A minibinder against a PqqD family protein

The target is a PqqD family protein from Pseudorhodoplanes sp., or possibly one domain of it. Its binding site spans a set of largely nonpolar β-strands, the adjoining loops and a neighboring group of helices. The binder has 93 residues and meets this site with its N-terminal loop, its first strand and its first and third helices. All structures and binding effects described here are computed, not measured.

Target sequence: MSVTAVGTTGVGVTVDSVLVRDMTVAAAPIDSGVAVLDLRAGNYVALNAVAGEIWFMLSEPRRVNEIFDILAADYGVGRATLLRDVLPFLQTLVDKRLVRPLDRSEIR

Starting binder sequence: LNPPLITINDKGEITFTGGGSSPSLLAKYKEVYRIFKEYQRKAAKAPVTKESLLKVLDEVLKDNGLEDPDDEIVKVLREFAKLYIKRRIEEAQ

Predicted starting complex, target first:
């Protein structure tokens, strides 16, 4: 820590990162998106349809490149768009501790 | 493609990250926030048991006209209450 042992992740999310959503938050569908409660932080978070799709992909560990492949297929967008739009969003989820990166010992 | 994230903190301050908001999602989530804060305020006065804290939730839902168990706002509030109750019981131990 390892990348995940500290109070901040300290981890830049890359296309090779493996991510999973934090199972200690509450989440439920709302509209076409997702409502999330993080009692630890006192935050109520809402994700729209695209963000919610990513959230549901992260119900199990997923490599960022895999997320990119799925979104490229679903939305017909290129890698430059995914890097510009989705990678910073994933970094935000990790920074808010709604999603955590797995280190090498946790990857299957 | 610019997935937005909307955050409402304990003070009720709204922050947007990413692209434009959905007005429908924002309105629904403000309602979830308002009702769950009402629940938390009332639950703080109740005995720390699962039964009592669920009873408070049922009363709050009824007071807000949210008695349909298939309503998506009801489903969200019940998921949020499940986490809240778990934490309250854990903190009391």

Every mutation is made in the binder, and each mutant is compared with the template, the best design up to that point.

The first mutant, Tyr33Asp, has weaker predicted binding. Tyr33, in the binder's first helix, rests against target Tyr44, which the short aspartate hardly reaches. Binder Lys37 also loses contact with that ring. The likely cost is the replacement of nonpolar cover for Tyr44 by a charge that prefers water.

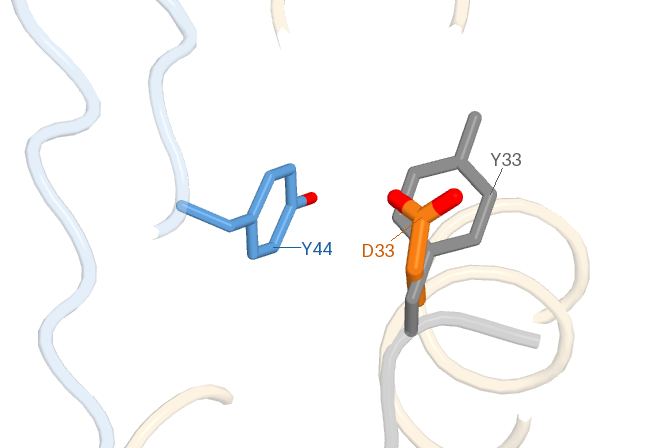
Tyr33Asp beside target Tyr44, with the old side chain in gray, the new one in orange and the target in blue. Only one of the repeated predictions is pictured each time, with dashes for its possible hydrogen bonds; the text follows the consensus of the predictions, so the two can differ.

With Leu1Lys and Phe36Lys together, predicted affinity decreases sharply, and the binder cannot be placed reliably. In the template, Leu1 lies among target Val50, Leu71, Tyr75 and Val86, while Phe36 of the first helix covers target Leu37 and Tyr44. Both patches seem poor settings for a charge, although the two effects cannot be separated.

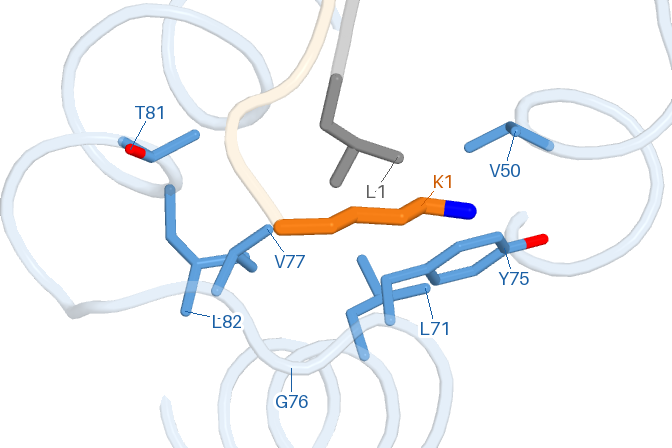
Leu1Lys, superimposed on the template's pose, near target Val50, Leu71 and Tyr75.

The pair Leu5Met and Val76Ile is expected to enhance affinity. In the first strand, Met5 keeps the leucine's contacts with target Val45, Leu47 and Phe89 and reaches Thr92. In the third helix, Ile76 meets target Ala28, Ile30 and Ala35, as valine does. The flexible methionine may fit its nonpolar groove more closely, but neither mutation is tested alone. Both enter the template.

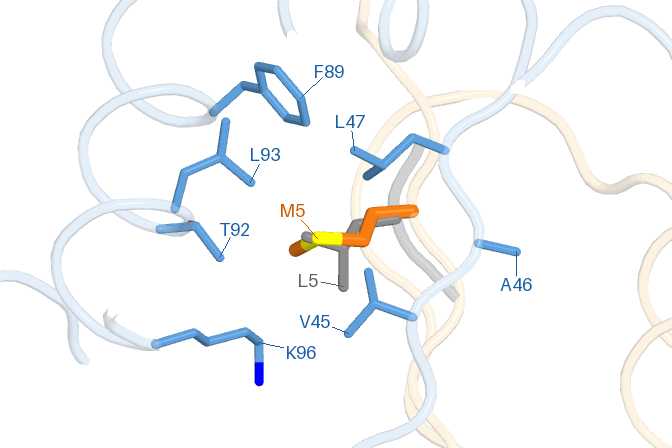
Leu5Met among target Val45, Leu47, Phe89 and Thr92.

Tyr29Leu, in the first helix, increases predicted affinity. The tyrosine touches target Ile30, Ala35, Tyr44, Val45 and Ala46 and hydrogen-bonds to the backbone of Val36 and Val45. Leucine retains only the packing against Tyr44, Val45 and Ala46, so the contacts alone do not explain the gain. Perhaps the hydrogen bonds fail to repay the cost of burying a hydroxyl group. Leu29 is carried forward.

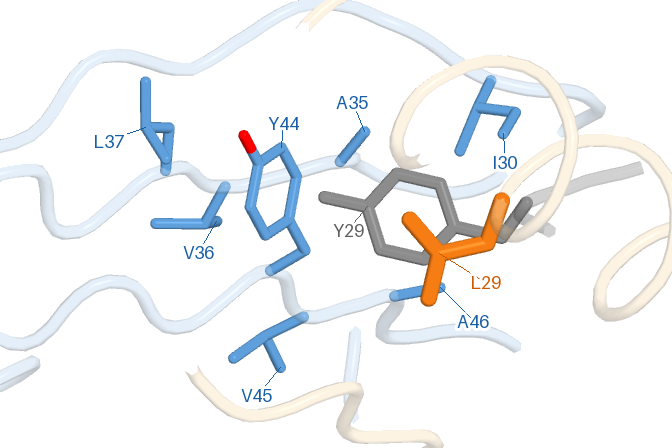
Tyr29Leu with target Val36, Tyr44, Val45 and Ala46.

Ile76Leu leaves predicted binding essentially unchanged. Both isomers cover target Ala28, Ile30 and Ala35, which suggests that this nonpolar patch is indifferent to where the side chain branches. The template keeps isoleucine.

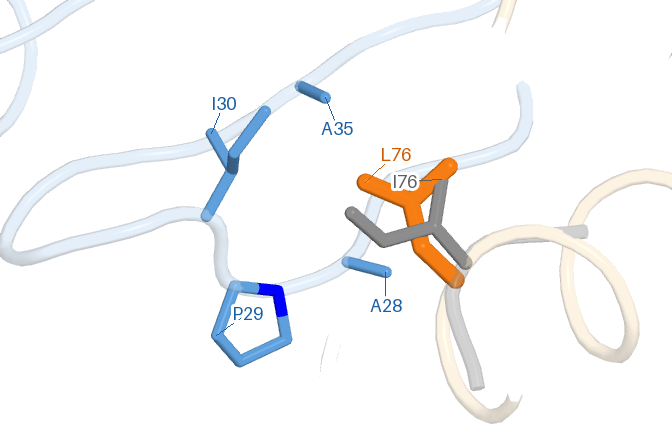
Ile76Leu facing target Ala28, Ile30 and Ala35.

The calculation is about neutral toward Pro3Ala with Met5Leu, and neither is retained. Ala3 still touches target Val50, Ala51 and Phe89, whereas Leu5 gives up target Phe89, Thr92 and Leu93. New contacts, including one between binder Thr17 and target Thr92, may compensate. Methionine thus appears dispensable in this combination.

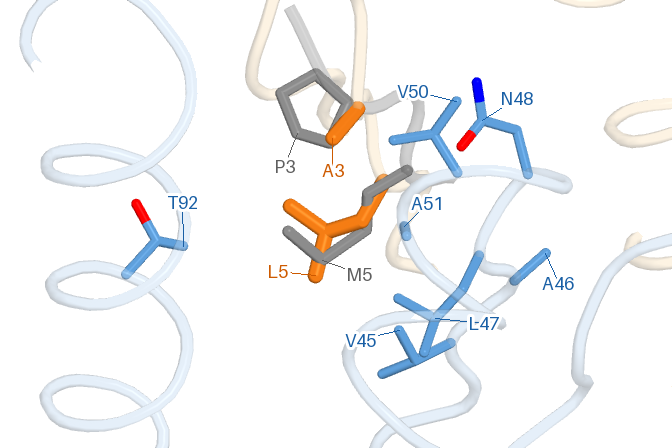
Met5Leu and Pro3Ala near target Val45, Leu47, Val50 and Ala51.

Ile76Tyr with Phe80Val is strongly disfavored by the calculation, which yields no trustworthy complex. In the template, Phe80 extends from the third helix across target Ala26, Ala35, Val36, Leu37 and Tyr44. Valine probably leaves this broad surface underfilled, while tyrosine may crowd the adjacent patch occupied by Ile76. Either could account for the loss.

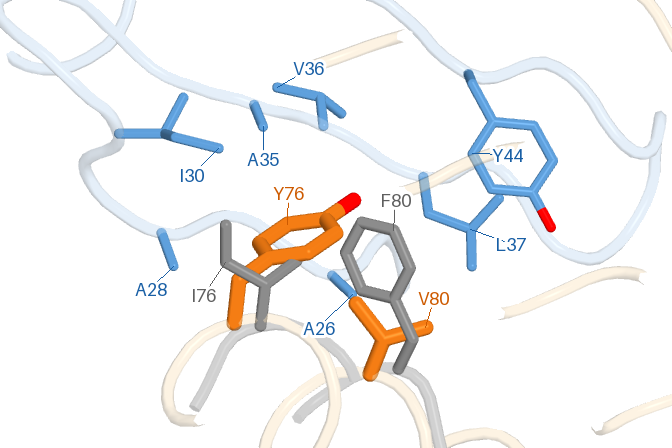
Ile76Tyr and Phe80Val with target Ile30, Ala35, Leu37 and Tyr44.

For Thr7Lys with Leu25Pro, predicted binding is far weaker, and the binder's position becomes uncertain. The original Thr7 only grazes the target near Asn43 and Lys96, but Leu25 sits against target Ile30, Ala46 and Asn48. Proline lacks an amide hydrogen and may distort the first helix as well as remove this packing. Repulsion between the new lysine and target Lys96 could also contribute.

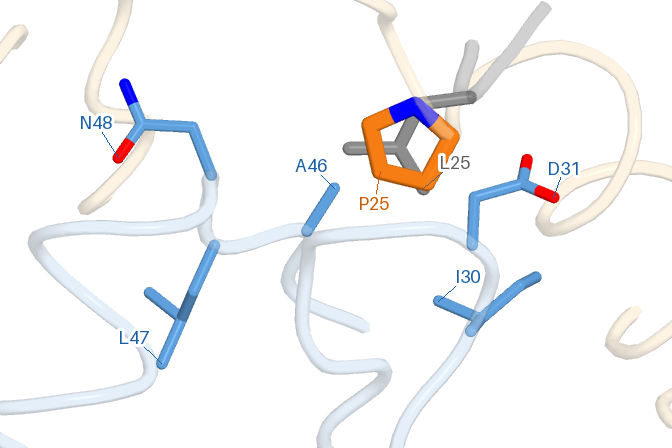
Leu25Pro beside target Ile30, Ala46 and Asn48.

Combining Tyr33Leu and Tyr84Phe has little effect on predicted affinity, so the template stands. Leu33 maintains contact with target Tyr44, and Phe84, in the third helix, with target Leu39. Set beside Tyr33Asp, this result suggests that position 33 needs nonpolar bulk more than an aromatic ring.

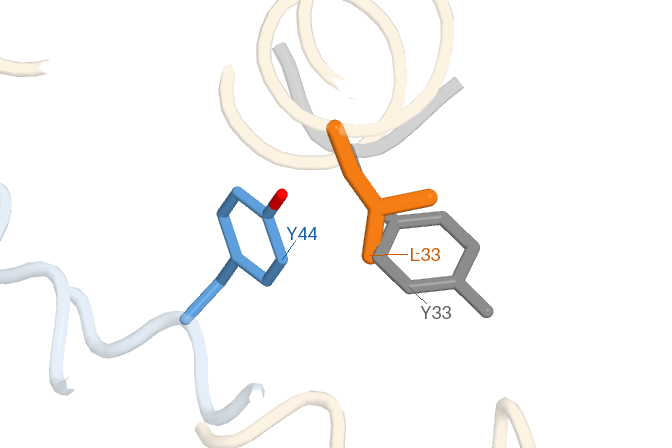
Tyr33Leu next to target Tyr44.

The mutant carrying Glu79Ala and Tyr84Phe is predicted to bind about as well as the template and is set aside. Alanine largely withdraws from target Ala28, while phenylalanine again preserves the contact with target Leu39. Neither the glutamate's charge nor the tyrosine's hydroxyl seems important to the third helix's fit.

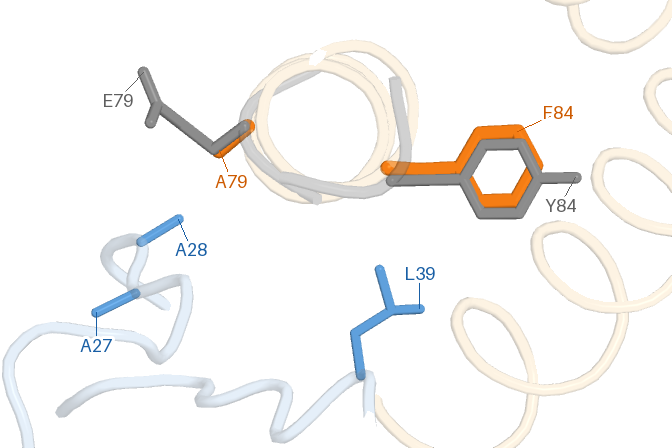
Glu79Ala and Tyr84Phe with target Ala27, Ala28 and Leu39.

Lys28Leu produces no appreciable change in predicted affinity and is not adopted. Lys28, in the first helix, lies against target Ile30 and forms a salt bridge with target Asp31, whereas leucine makes no lasting contact. The bridge apparently contributes little, as is common when water competes for both charges.

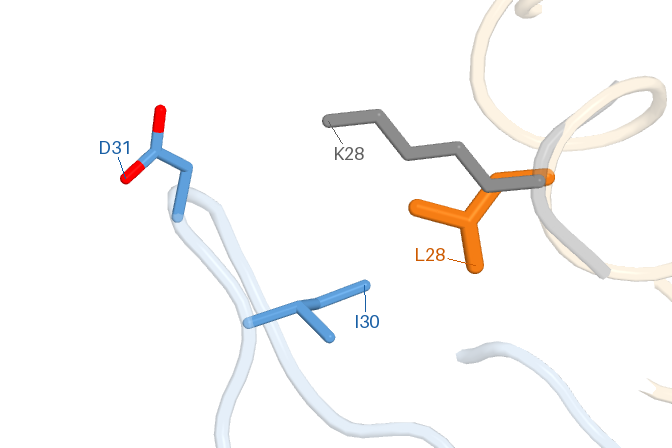
Lys28Leu near target Ile30 and Asp31.

With Gln40Leu, farther along the same helix, predicted binding stays about level. Glutamine only brushes target Leu39 and Tyr44 in this template, and leucine only brushes Tyr44. The position seems too peripheral for its polarity to matter, and glutamine remains.

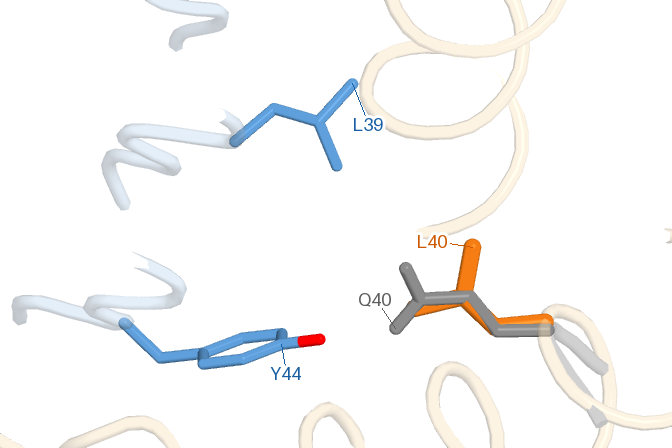
Gln40Leu near target Leu39 and Tyr44.

Pro4Ile with Ile76Val gives stronger predicted binding. In the N-terminal loop, Pro4 touches target Asn48 and Ala49 but has no amide hydrogen to donate. Ile4 forms hydrogen bonds with Asn48, including a backbone-to-backbone bond, while Val76 covers the same residues as isoleucine. Binder Asn2 and Ser24 also gain hydrogen bonds to target Asn48 and Asp31, respectively. Extended backbone pairing is a plausible explanation, although the mutations are not tested separately. Both join the template.

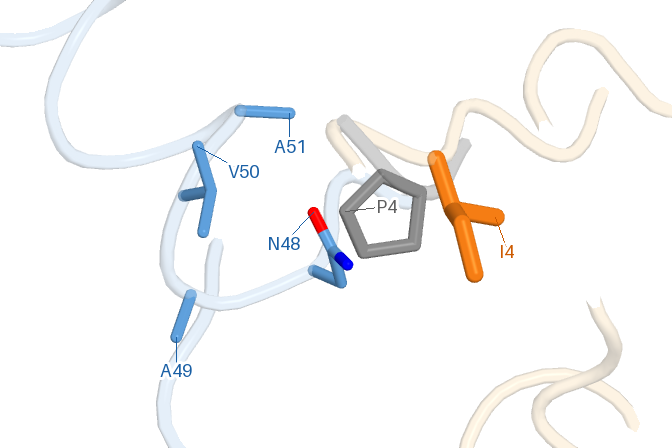
Pro4Ile alongside target Asn48 and Ala49.

Leu1Gln with Ile4Gln is neither favored nor disfavored by the calculation, and the template is kept. Gln4 preserves the bonds to target Asn48, as expected of interactions made by the main chain. Of the target residues around Leu1, Gln1 retains only Val50, but new contacts from binder Pro3 to target Ile54 and Val86 may offset the loss.

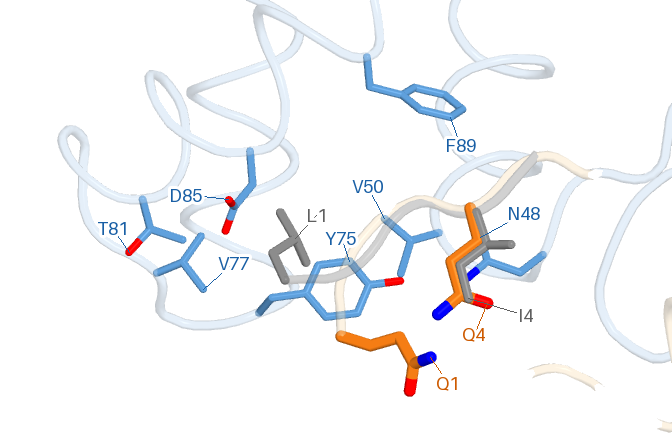
Ile4Gln and Leu1Gln with target Asn48, Val50 and Tyr75.

Leu1Asn with Pro3Lys is expected to reduce affinity. Asn1 abandons the leucine's nonpolar pocket and its backbone hydrogen bond to target Asp85. Lys3 forms a salt bridge with Asp85 and lies along target Val50, Val86 and Phe89. The ion pair evidently does not make up for what is lost, which may be the leucine's packing, the proline's rigidity or both.

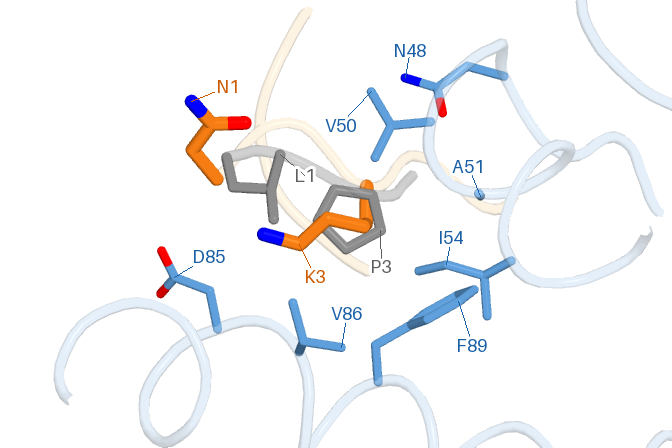
Pro3Lys and Leu1Asn near target Val50, Asp85 and Phe89.

Asp10Ser with Glu79Ser leaves predicted affinity much as it is, and neither is carried forward. In the loop after the first strand, Ser10 keeps the backbone hydrogen bond to target Gly42, which apparently needs no acidic side chain. Ser79 exchanges packing against target Ala28 for a hydrogen bond to the backbone of Ala27.

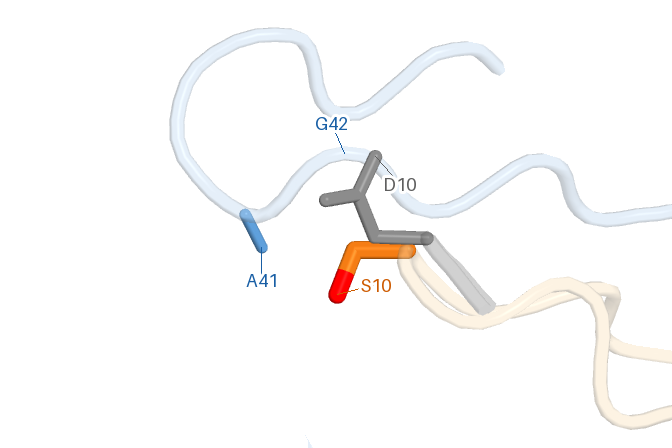
Asp10Ser beside target Ala41 and Gly42.

For Asn2Arg with Gln40Trp, predicted binding is comparable to that of the template, which stays in place. Arg2 uses its backbone to bond with target Asn48, just as asparagine does. Gln40, which in this template hydrogen-bonds to target Tyr44, gives way to a ring resting on target Leu39, seemingly an even trade.

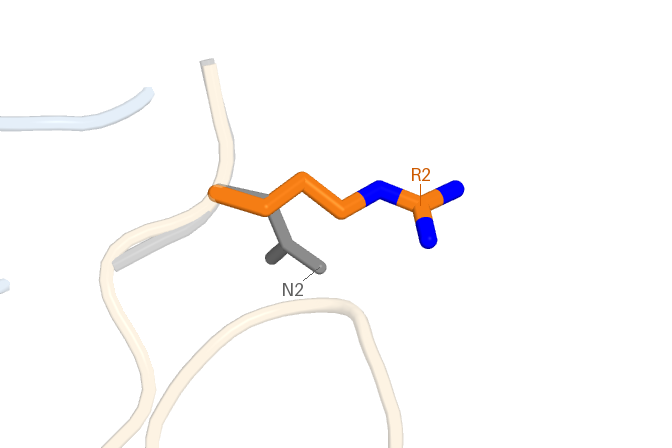
Asn2Arg, with no target residue near enough to be drawn.

Thr7Ile with Lys86Arg makes little difference to predicted affinity and is not kept. Ile7 adds target Val45 and Lys96 to the threonine's contact with Asn43, but binder Met5 shifts from Lys96 to Thr92, so packing may simply be redistributed. Neither side chain at position 86, in the third helix, engages the target consistently.

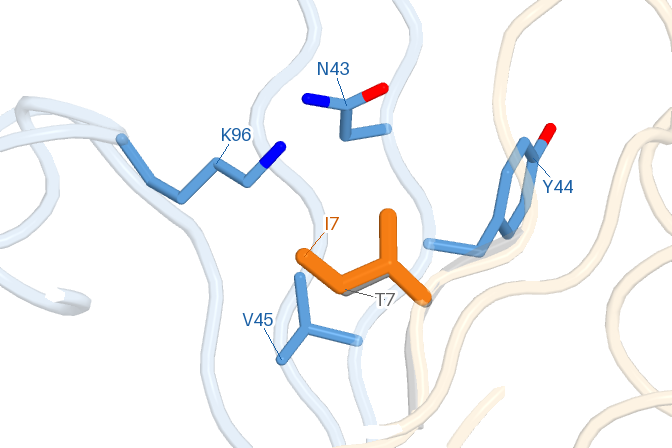
Thr7Ile with target Asn43, Val45 and Lys96.

The best design carries Pro4Ile, Leu5Met and Tyr29Leu, with position 76 restored to valine. Its predicted binding is far stronger than that of the starting design, and its interface is modelled with confidence.

Final binder sequence: LNPIMITINDKGEITFTGGGSSPSLLAKLKEVYRIFKEYQRKAAKAPVTKESLLKVLDEVLKDNGLEDPDDEIVKVLREFAKLYIKRRIEEAQ

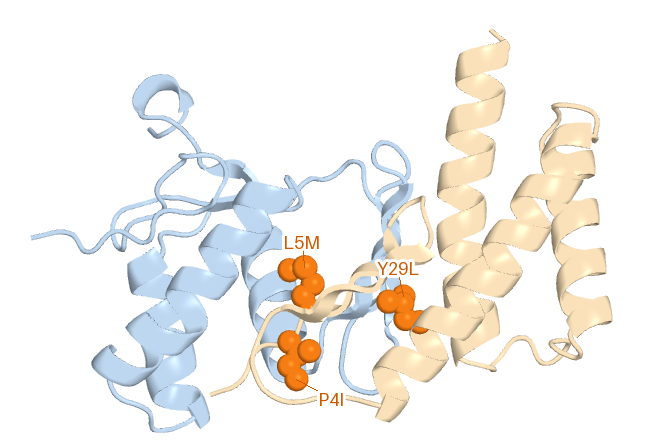
The final complex, with the target in pale blue, the binder in pale orange and the side chains that differ from the start as orange spheres.

The predictions favor a binder that pairs its backbone with the target's strand edge and covers the nonpolar surfaces on either side. Binder positions 4, 6, 8 and 10 bond to the backbone of target Asn48, Ala46, Tyr44 and Gly42, respectively, and position 4 appears best served by a residue with an amide hydrogen. Toward the target's helices, methionine or leucine suits position 5, supported by Leu1 and a small nonpolar residue at position 3. Over the target's strands, the favored arrangement has leucine at binder positions 25 and 29, tyrosine or leucine at 33, phenylalanine at 36 and 80, and valine, isoleucine or leucine at 76. The evidence for positions 25, 36 and 80 comes only from double mutants.

Positions 2, 10, 28, 40 and 79 tolerate the substitutions tried, and salt bridges bring no evident predicted benefit. The calculations argue against aspartate at position 33 and, with the caution due to paired mutations, against lysine in the nonpolar patches, proline at 25, and a bulky ring at 76 combined with a small side chain at 80.